# An antibody against a helical face of a 14-3-3 protein

A lone arginine, with its long hydrocarbon stem and charged tip, stood among leucines, valines and glutamines on a helical face of the target, a 14-3-3 domain-containing protein from Rodentolepis nana.

Target sequence: MRYQSEVDTTNEEFKEKAREAYNEASSVASEVLSATNPVRLGLALNHSVFLYEIADDHKAACDMAHATLQEAVANLSETKKEGQPEVCIILQLLRDNLSIWSTDSVEDE

Starting antibody Fv: VH: EVQLVESGGGLVQPGGSLRLSCAASGFTSELAYYHWVRQAPGKGLEWVAYIFTYFDHTSYADSVKGRFTISADTSKNTAYLQMNSLRAEDTAVYYCARNDFLTPPYFEYWGQGTLVTVSS VL: DIQMTQSPSSLSASVGDRVTITCRASQSIYNLLAWYQQKPGKAPKLLIYSASRLQSGVPSRFSGSRSGTDFTLTISSLQPEDFATYYCQQYLSGRYTFGQGTKVEIK

Computed backbone of the complex, before any changes:
């Protein structure tokens, strides 16, 4: 029991450090990178996966993926660019994750 | 009302070329994936290719890679499939399918198909 | 490419029977699977998306389920208009593949 409590506390400390790191990185990315930048999109993907899989915050994960997709779509129309396969792939992954995650939700929400 | 209309099918000799068109109407978003899915007579469905509009991002099935080219003209809401070096096994009804960019690619909208026959 | 193995290839059943069609994916595709109905001379019609979500306008006798990489389409009480060929389709990012189809014949 005491060993389990100490392991649980350490696990929560790693989660909180990771959450803080992701929050800071995402804040910086949103300030300095465009909404369609593949580095910003890749960070948003990894951040949302952390929220879902590690932090067990499914609502925050879905909200981040959805907001990232919506903002990217709005900027794609304005900046139309050929030959950015990373952007297309990352957006597909965000869309797929959102689809997977929404079917895990309670239907009466 | 949303609609997809394929055209350009016909009879062609092996080694020949043909260009299919898929005209879309009634959709509210310009950002979309267009897919071609074919069905040989008496056979199942085979996904052929897609294009994501505006970026010209494409993907092809191995059976057609290097011979077929998918393209789109967003100003005309039309996708195209250029088919070169046609073979008898390319004989099929070719369906166009479309999904909006934010929607995963399960195919809610299909055209009625256009028949391509490759024979000597 | 992700292979979709659909079974059976065909089946015969009576009106009112419970019909079960299965697809197995060659790797994990999560819940990214759709089911289609196709009648002769017609384009396919979407029935189920996300493995278990019923498309708008599709009768409630159709349902879908997932267990790992095994997916099932169930028709709880077969109707005469359900004579058709049914296809599963995976839509994990990349290339999209269909099962070979299951022809349902009504006796």

All complexes were computer models, and the binding outcomes drawn from them were predictions rather than measurements. Antibody residues are labelled heavy or light and numbered sequentially along each chain.

The arginine, target Arg95, initially lay against the CDR-H3 loop. The heavy chain covered the surface around target Leu76, Cys88 and Gln92, while the light chain reached target Asp96, Ile100 and Thr103. Each round modified the working design, the best so far, and was judged against it.

## CDR-H2 and its neighbouring loops

In round 1, heavy Tyr50 to Leu and heavy Tyr54 to Leu, both in CDR-H2, were together predicted to be deleterious. Heavy Tyr50 had grazed target Gln92, and heavy Tyr54 had rested against target Lys80. The variant could not be placed reliably, perhaps because leucine offers neither a flat ring nor a hydroxyl to these polar residues.

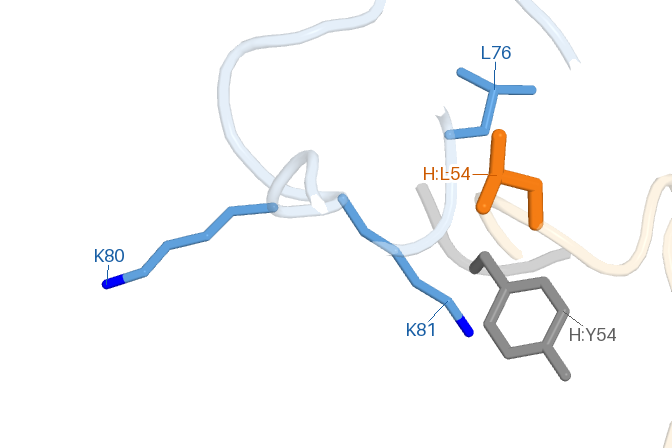
Heavy Tyr54 to Leu, with the old side chain in gray, the new in orange, and target Leu76, Lys80 and Lys81 in blue. The close-ups each come from a single predicted structure, whose polar contacts are dashed; the text counts only contacts that most of the models share.

Round 2 combined heavy Tyr50 to Ile with light Leu32 to Lys in CDR-L1, and was inferior by the score. Light Leu32 had lain against target Asp96 and Ile100. Although lysine could in principle pair with the aspartate, no dependable binding geometry emerged, and its charge may have been unwelcome beside the isoleucine.

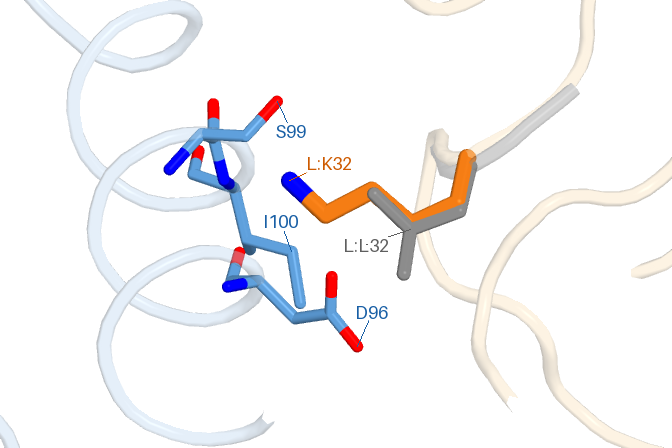
Light Leu32 to Lys, overlaid on the earlier pose near target Asp96, Ser99 and Ile100.

With heavy Tyr54 to Asp and light Tyr91 to Ser in CDR-L3, the round 3 variant was predicted to bind more weakly. It gave up one ring against target Lys80 and another brushing target Asp96, and its orientation was uncertain. Any attraction between the new aspartate and the lysine apparently failed to compensate.

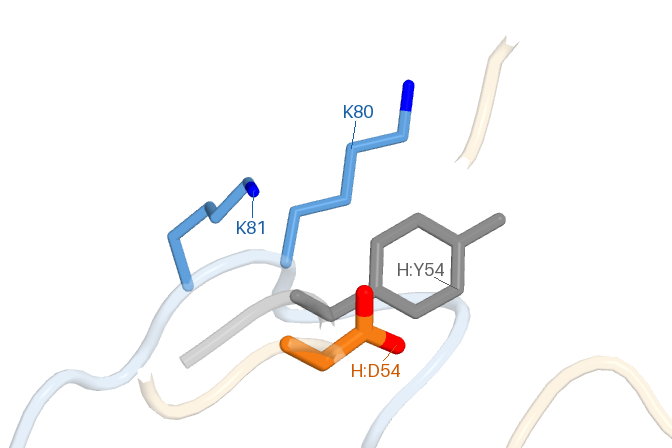
Heavy Tyr54 to Asp beside target Lys80 and Lys81.

Round 4, heavy Phe55 to His in CDR-H2 with light Tyr91 to Gly, was predicted to be deleterious. The phenylalanine had nestled among target Leu76, Lys81 and Cys88. The variant had no trustworthy placement, but a polar ring may have suited that patch poorly, and glycine may have loosened CDR-L3.

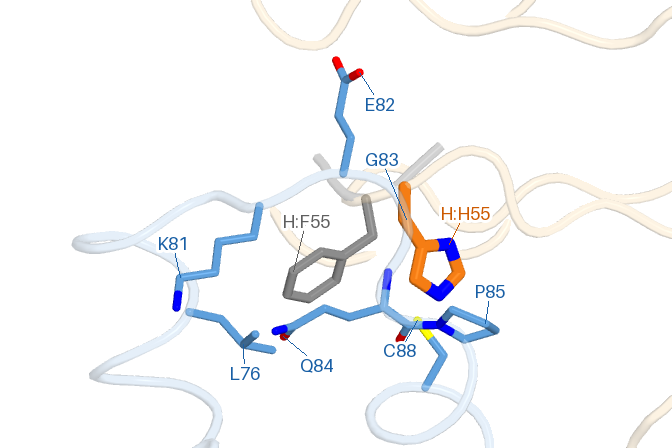
Heavy Phe55 to His, superimposed on the earlier pose near target Leu76, Lys81 and Cys88.

Heavy Tyr54 to Arg and heavy His57 to Phe, both in CDR-H2, made round 5 inferior by the score. The original residues had met target Lys80 and Cys88, respectively. Arginine near the target's lysines could have been repelled, though the modelled complex was too uncertain to show this.

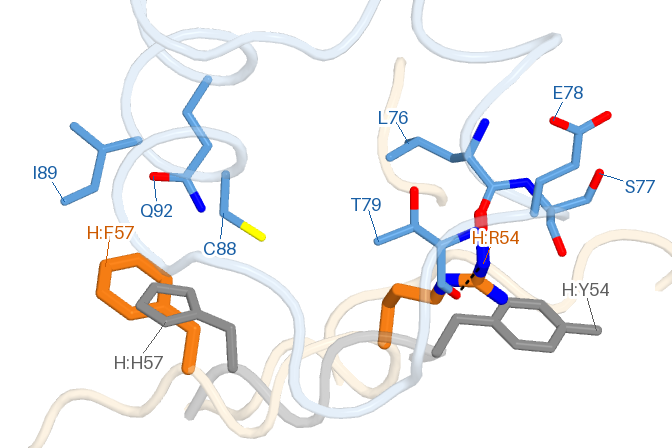
Heavy Tyr54 to Arg and His57 to Phe, with target Leu76, Ser77, Cys88 and Gln92.

In round 6, heavy Leu31 to Ile in CDR-H1 and heavy Phe55 to Trp were jointly predicted to be neutral. Isoleucine firmed up a faint contact with target Leu76. Tryptophan kept the phenylalanine's partners and added target Gln84, Val87 and Leu91. The wider footprint brought no clear advantage, so the starting antibody remained the working design.

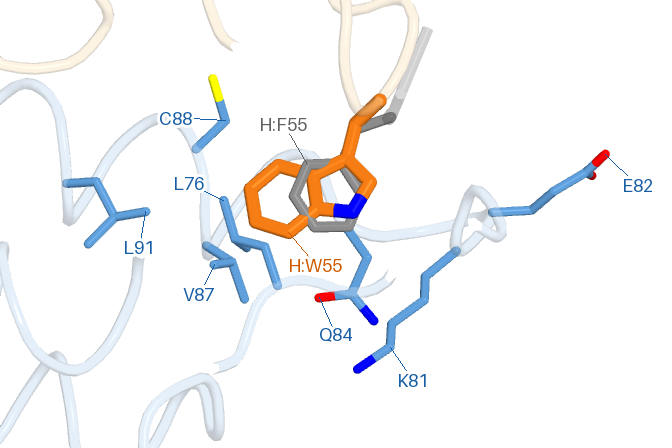
Heavy Phe55 to Trp among target Leu76, Gln84, Val87, Cys88 and Leu91.

## Around target Gln92 and Arg95

Round 7 introduced heavy Tyr33 to Ala in CDR-H1, heavy Pro104 to His in CDR-H3 and light Tyr96 to Arg in CDR-L3, and the variant was predicted to bind more weakly. Heavy Tyr33 had hydrogen-bonded to target Gln92, while the proline had leaned on target Arg95 and light Tyr96 had skimmed it. With no reliable new geometry, lost packing and repulsion between arginines were both possible causes.

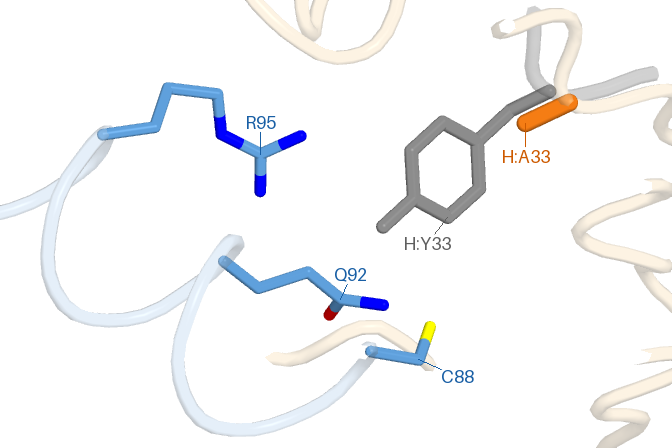
Heavy Tyr33 to Ala near target Cys88, Gln92 and Arg95.

Heavy Tyr33 to His with heavy Phe55 to Ile, in round 8, was inferior by the score. These substitutions shrank the side chains that had met target Gln92 and the patch around target Cys88. Shorter reach may explain the result, although the variant's contacts could not be established.

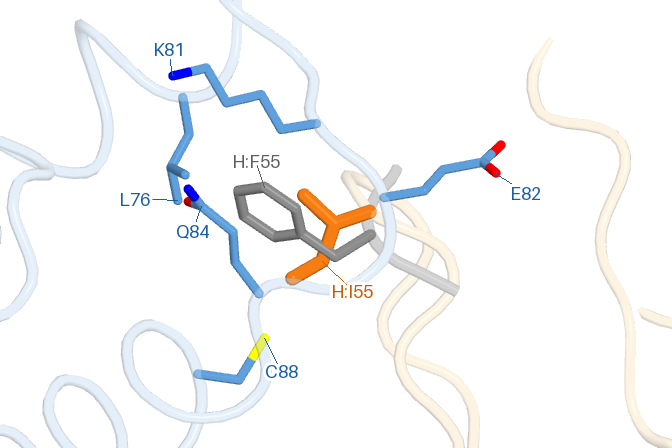
Heavy Phe55 to Ile, overlaid on the earlier pose near target Leu76, Lys81 and Cys88.

In round 9, heavy Ala32 to Val in CDR-H1 and light Leu92 to Tyr in CDR-L3 were together predicted to be beneficial, and both entered the working design. The leucine had grazed target Asp96, whereas neither new residue touched the target steadily.

The antibody shifted, however. Heavy Tyr33 gained a hydrogen bond to target Arg95 as heavy Pro104 lost its packing there, heavy Phe52 reached target Gln92, and heavy Phe55 reached target Leu91. The benefit therefore seemed indirect and could not be assigned to either substitution.

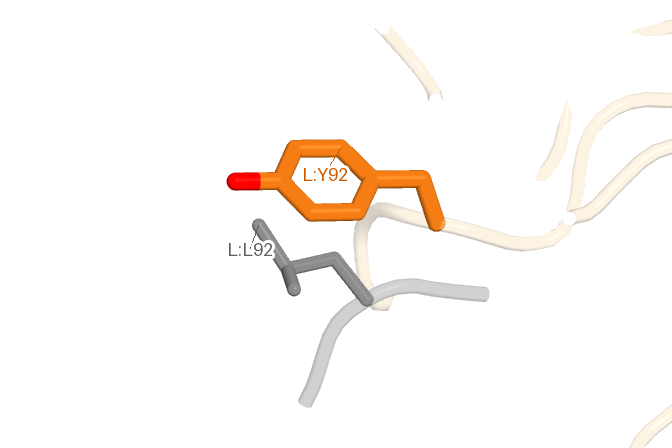
Light Leu92 to Tyr, with no target residue near enough to draw.

Round 10 changed heavy Tyr33 to Phe along with heavy Phe52 to Leu and heavy His57 to Ser in CDR-H2, giving a design predicted to bind more tightly. All three were carried forward. Heavy Phe33 stayed against target Arg95 but lacked the hydrogen bonds to it and to target Gln92. Heavy Leu52 kept target Gln92 and released Cys88, which heavy Ser57 now only brushed. Heavy Phe101 also left target Val73.

These losses did not explain the gain. Burying a polar group costs its bonds to water, so the tyrosine's hydrogen bonds may have been worth little on balance.

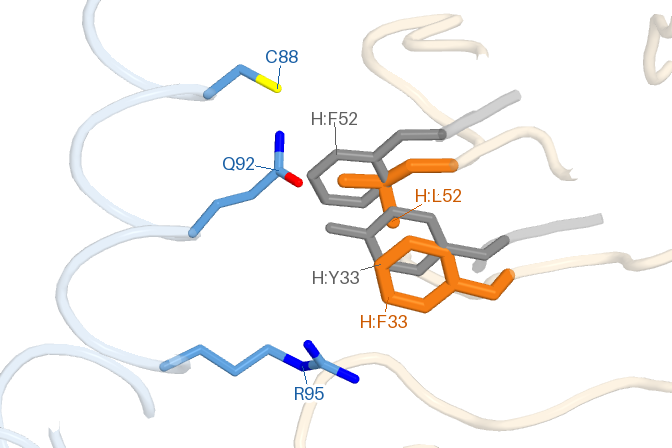
Heavy Tyr33 to Phe and Phe52 to Leu, with target Cys88, Gln92 and Arg95.

## The patches at target Leu76, Cys88 and Ile100

Heavy Glu30 to Ile in CDR-H1 and heavy Tyr54 to Phe, paired in round 11, were predicted to be neutral and were not kept. Isoleucine reached target Ser77, where glutamate had made no steady contact. Phenylalanine lost the hydrogen bond to the backbone of target Leu76 but lay against that residue and Lys81. Either the hydroxyl mattered little or the new contacts offset its loss.

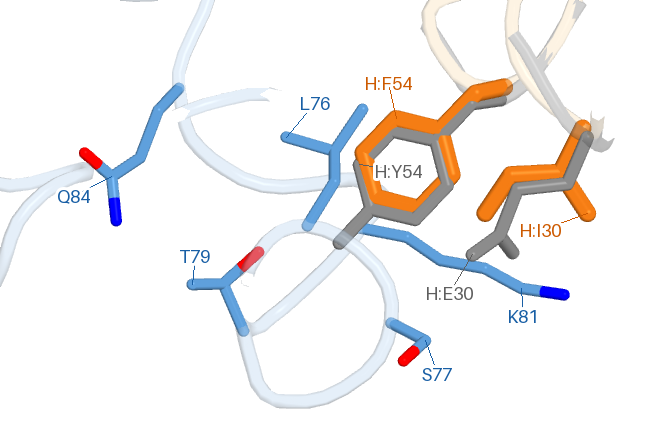
Heavy Tyr54 to Phe and Glu30 to Ile near target Leu76, Ser77 and Lys81.

Round 12, heavy Tyr50 to Phe with light Tyr92 to Arg, was inferior by the score. Light Tyr92 had by now settled against target Ile100, and heavy Tyr50 still grazed target Gln92. Neither replacement held a contact, and heavy Phe55 lost target Gln84. Arginine was plausibly a poorer partner for isoleucine than a ring had been.

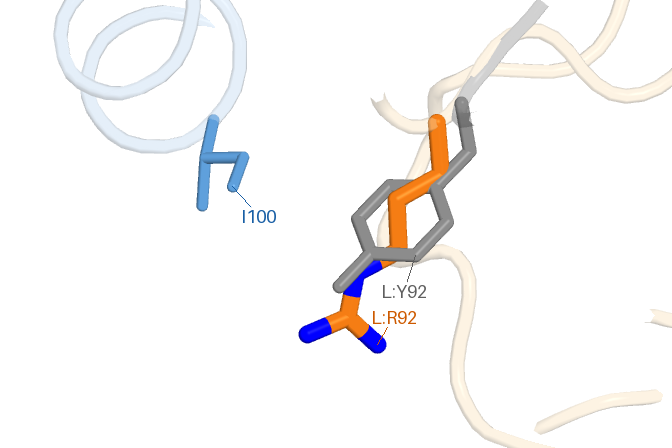
Light Tyr92 to Arg beside target Ile100.

The round 13 variant, carrying heavy Phe55 to Val and heavy Ser57 to Met, was predicted to bind far more weakly. Valine retained target Gln84 and Cys88 but lost Leu76, Val87 and Leu91, while methionine made only glancing contacts. The antibody shifted, gaining some contacts but losing heavy Tyr54's hydrogen bond and heavy Phe101's packing against target Arg95. Valine was probably too short to span the hydrophobic patch.

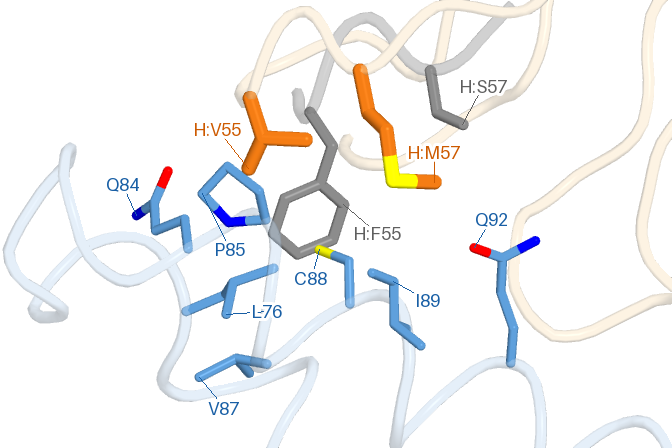
Heavy Phe55 to Val and Ser57 to Met, with target Leu76, Gln84, Val87 and Cys88.

In round 14, heavy Tyr54 to Asp, heavy Ser57 to Gly and heavy Leu102 to Val in CDR-H3 were collectively predicted to be strongly deleterious. The tyrosine had held target Leu76, and the leucine had covered target Leu69 and Val73. No convincing arrangement emerged, possibly because two hydrophobic contacts were trimmed at once.

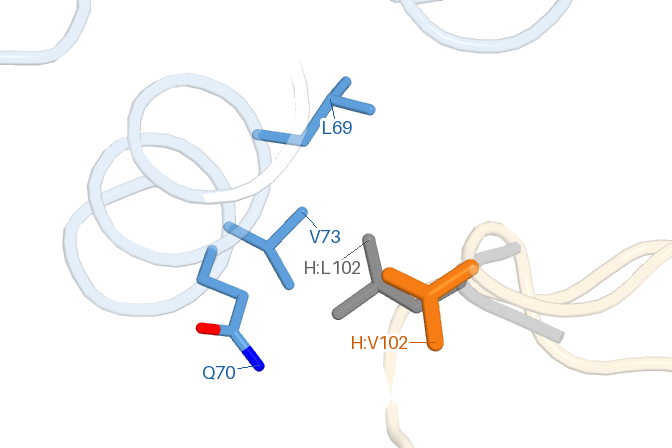
Heavy Leu102 to Val, superimposed on the earlier pose near target Leu69, Gln70 and Val73.

Heavy Phe55 to Trp with heavy Ser57 to Asn left round 15 far inferior by the score. Tryptophan kept the hydrophobic partners but lost target Gln84, and asparagine touched as lightly as serine had. Heavy Leu31 left target Leu76, while heavy Tyr54 gained target Lys81. These modest changes hardly explained the drop. Since tryptophan had been tolerated in round 6, the asparagine or the altered surroundings may have been responsible.

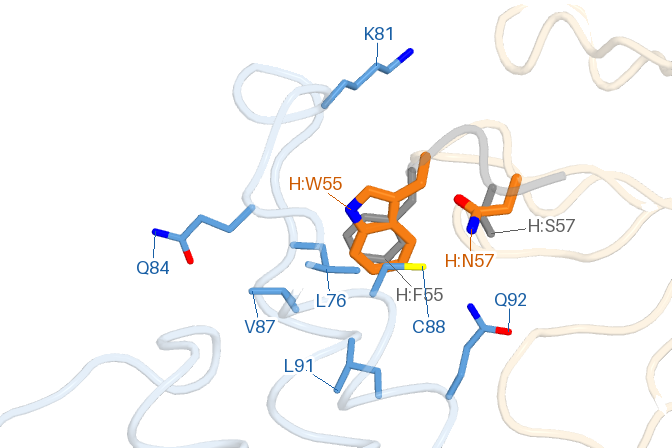
Heavy Phe55 to Trp and Ser57 to Asn near target Leu76, Gln84, Cys88 and Leu91.

## CDR-H3 and the centre of the site

Round 16 made two CDR-H3 substitutions, heavy Asn99 to Ile and heavy Phe107 to Leu, and was superior by the score. Both joined the working design. Isoleucine merely brushed target Arg95, as asparagine had, and heavy position 107 had no steady contact before or after. Heavy Phe55 lost target Leu76. The contacts offered no explanation, though better packing within the antibody may have steadied the loop.

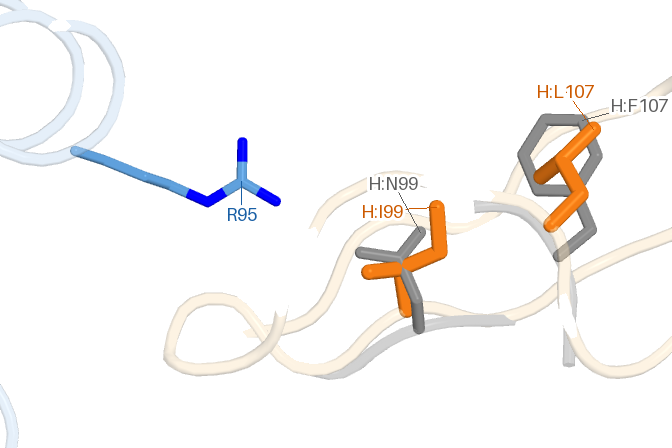
Heavy Asn99 to Ile and Phe107 to Leu, with target Arg95.

With heavy Asp100 to Glu in CDR-H3 and light Gly94 to Thr in CDR-L3, the round 17 variant was predicted to bind far more weakly. The aspartate had only skimmed target Arg95, and neither the glycine nor the replacements touched the target steadily. Yet the antibody moved, parting heavy Leu31 from target Val73 and breaking light Asn31's hydrogen bond to the backbone of target Thr103. Altered loop shape was a plausible cause.

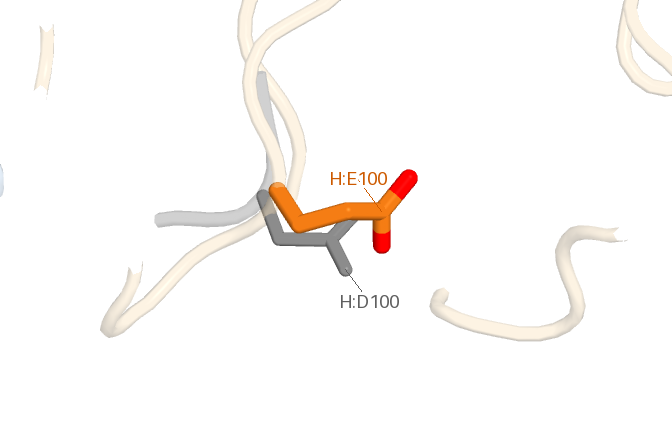
Heavy Asp100 to Glu, with the earlier antibody overlaid on the new pose and no target residue near enough to draw.

In round 18, heavy Leu52 to Tyr with heavy Pro105 to Leu in CDR-H3 was predicted to be strongly deleterious. The leucine had rested on target Gln92, and the proline had grazed target Arg95 and Ser99. The variant could not be positioned with confidence. Tyrosine may have crowded the interface, or losing proline may have relaxed the loop.

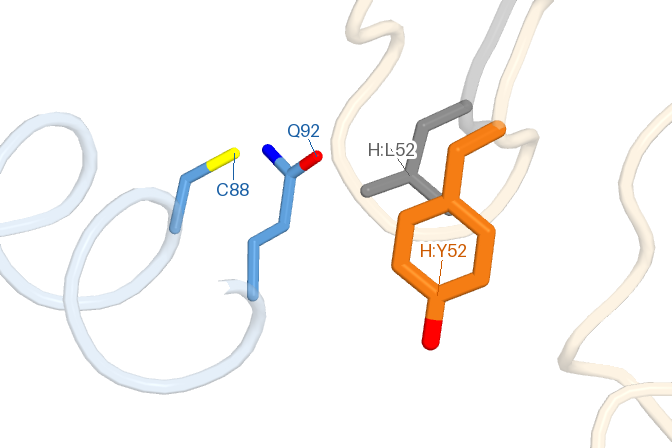
Heavy Leu52 to Tyr, overlaid on the earlier pose near target Cys88 and Gln92.

## The whole interface

The round 16 design was the best overall, with a confidently modelled interface, and was predicted to bind far more tightly than the start. It carried light Leu92 to Tyr and, in the heavy chain, Ala32 to Val, Tyr33 to Phe, Phe52 to Leu, His57 to Ser, Asn99 to Ile and Phe107 to Leu.

Final sequence: VH: EVQLVESGGGLVQPGGSLRLSCAASGFTSELVFYHWVRQAPGKGLEWVAYILTYFDSTSYADSVKGRFTISADTSKNTAYLQMNSLRAEDTAVYYCARIDFLTPPYLEYWGQGTLVTVSS VL: DIQMTQSPSSLSASVGDRVTITCRASQSIYNLLAWYQQKPGKAPKLLIYSASRLQSGVPSRFSGSRSGTDFTLTISSLQPEDFATYYCQQYYSGRYTFGQGTKVEIK

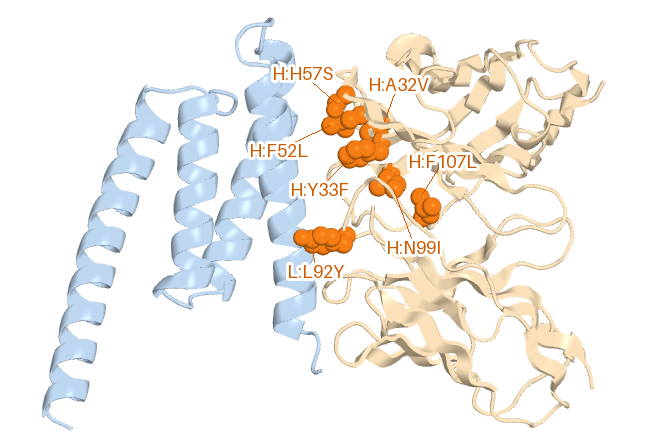
The final complex, with the target pale blue, the antibody pale orange, and side chains differing from the start as orange spheres.

The predictions favored aromatic packing around target Arg95, supplied by heavy Phe33 and Phe101, with a hydrogen bond from the latter's backbone. Leucines suited heavy 31, 52 and 102, covering target Leu69, Val73, Leu76 and Gln92 between them. The preferred designs kept an aromatic ring at heavy 54 against target Leu76, phenylalanine at heavy 55 against target Val87, Cys88 and Leu91, and a small serine at heavy 57. Light Tyr30, Asn31 and Leu32 completed the interface at target Ile100, Thr103 and Ser99, respectively.

They disfavored variants with charged or aliphatic residues at heavy 54, smaller ones at heavy 55, replacements for heavy Tyr50 or the CDR-H3 prolines, or positive charge near target Ile100. Because substitutions always came in groups, these preferences remained inferences. Overall, the predictions favored well-fitted hydrophobic side chains, and apparently the residues supporting their loops, over simply adding contacts.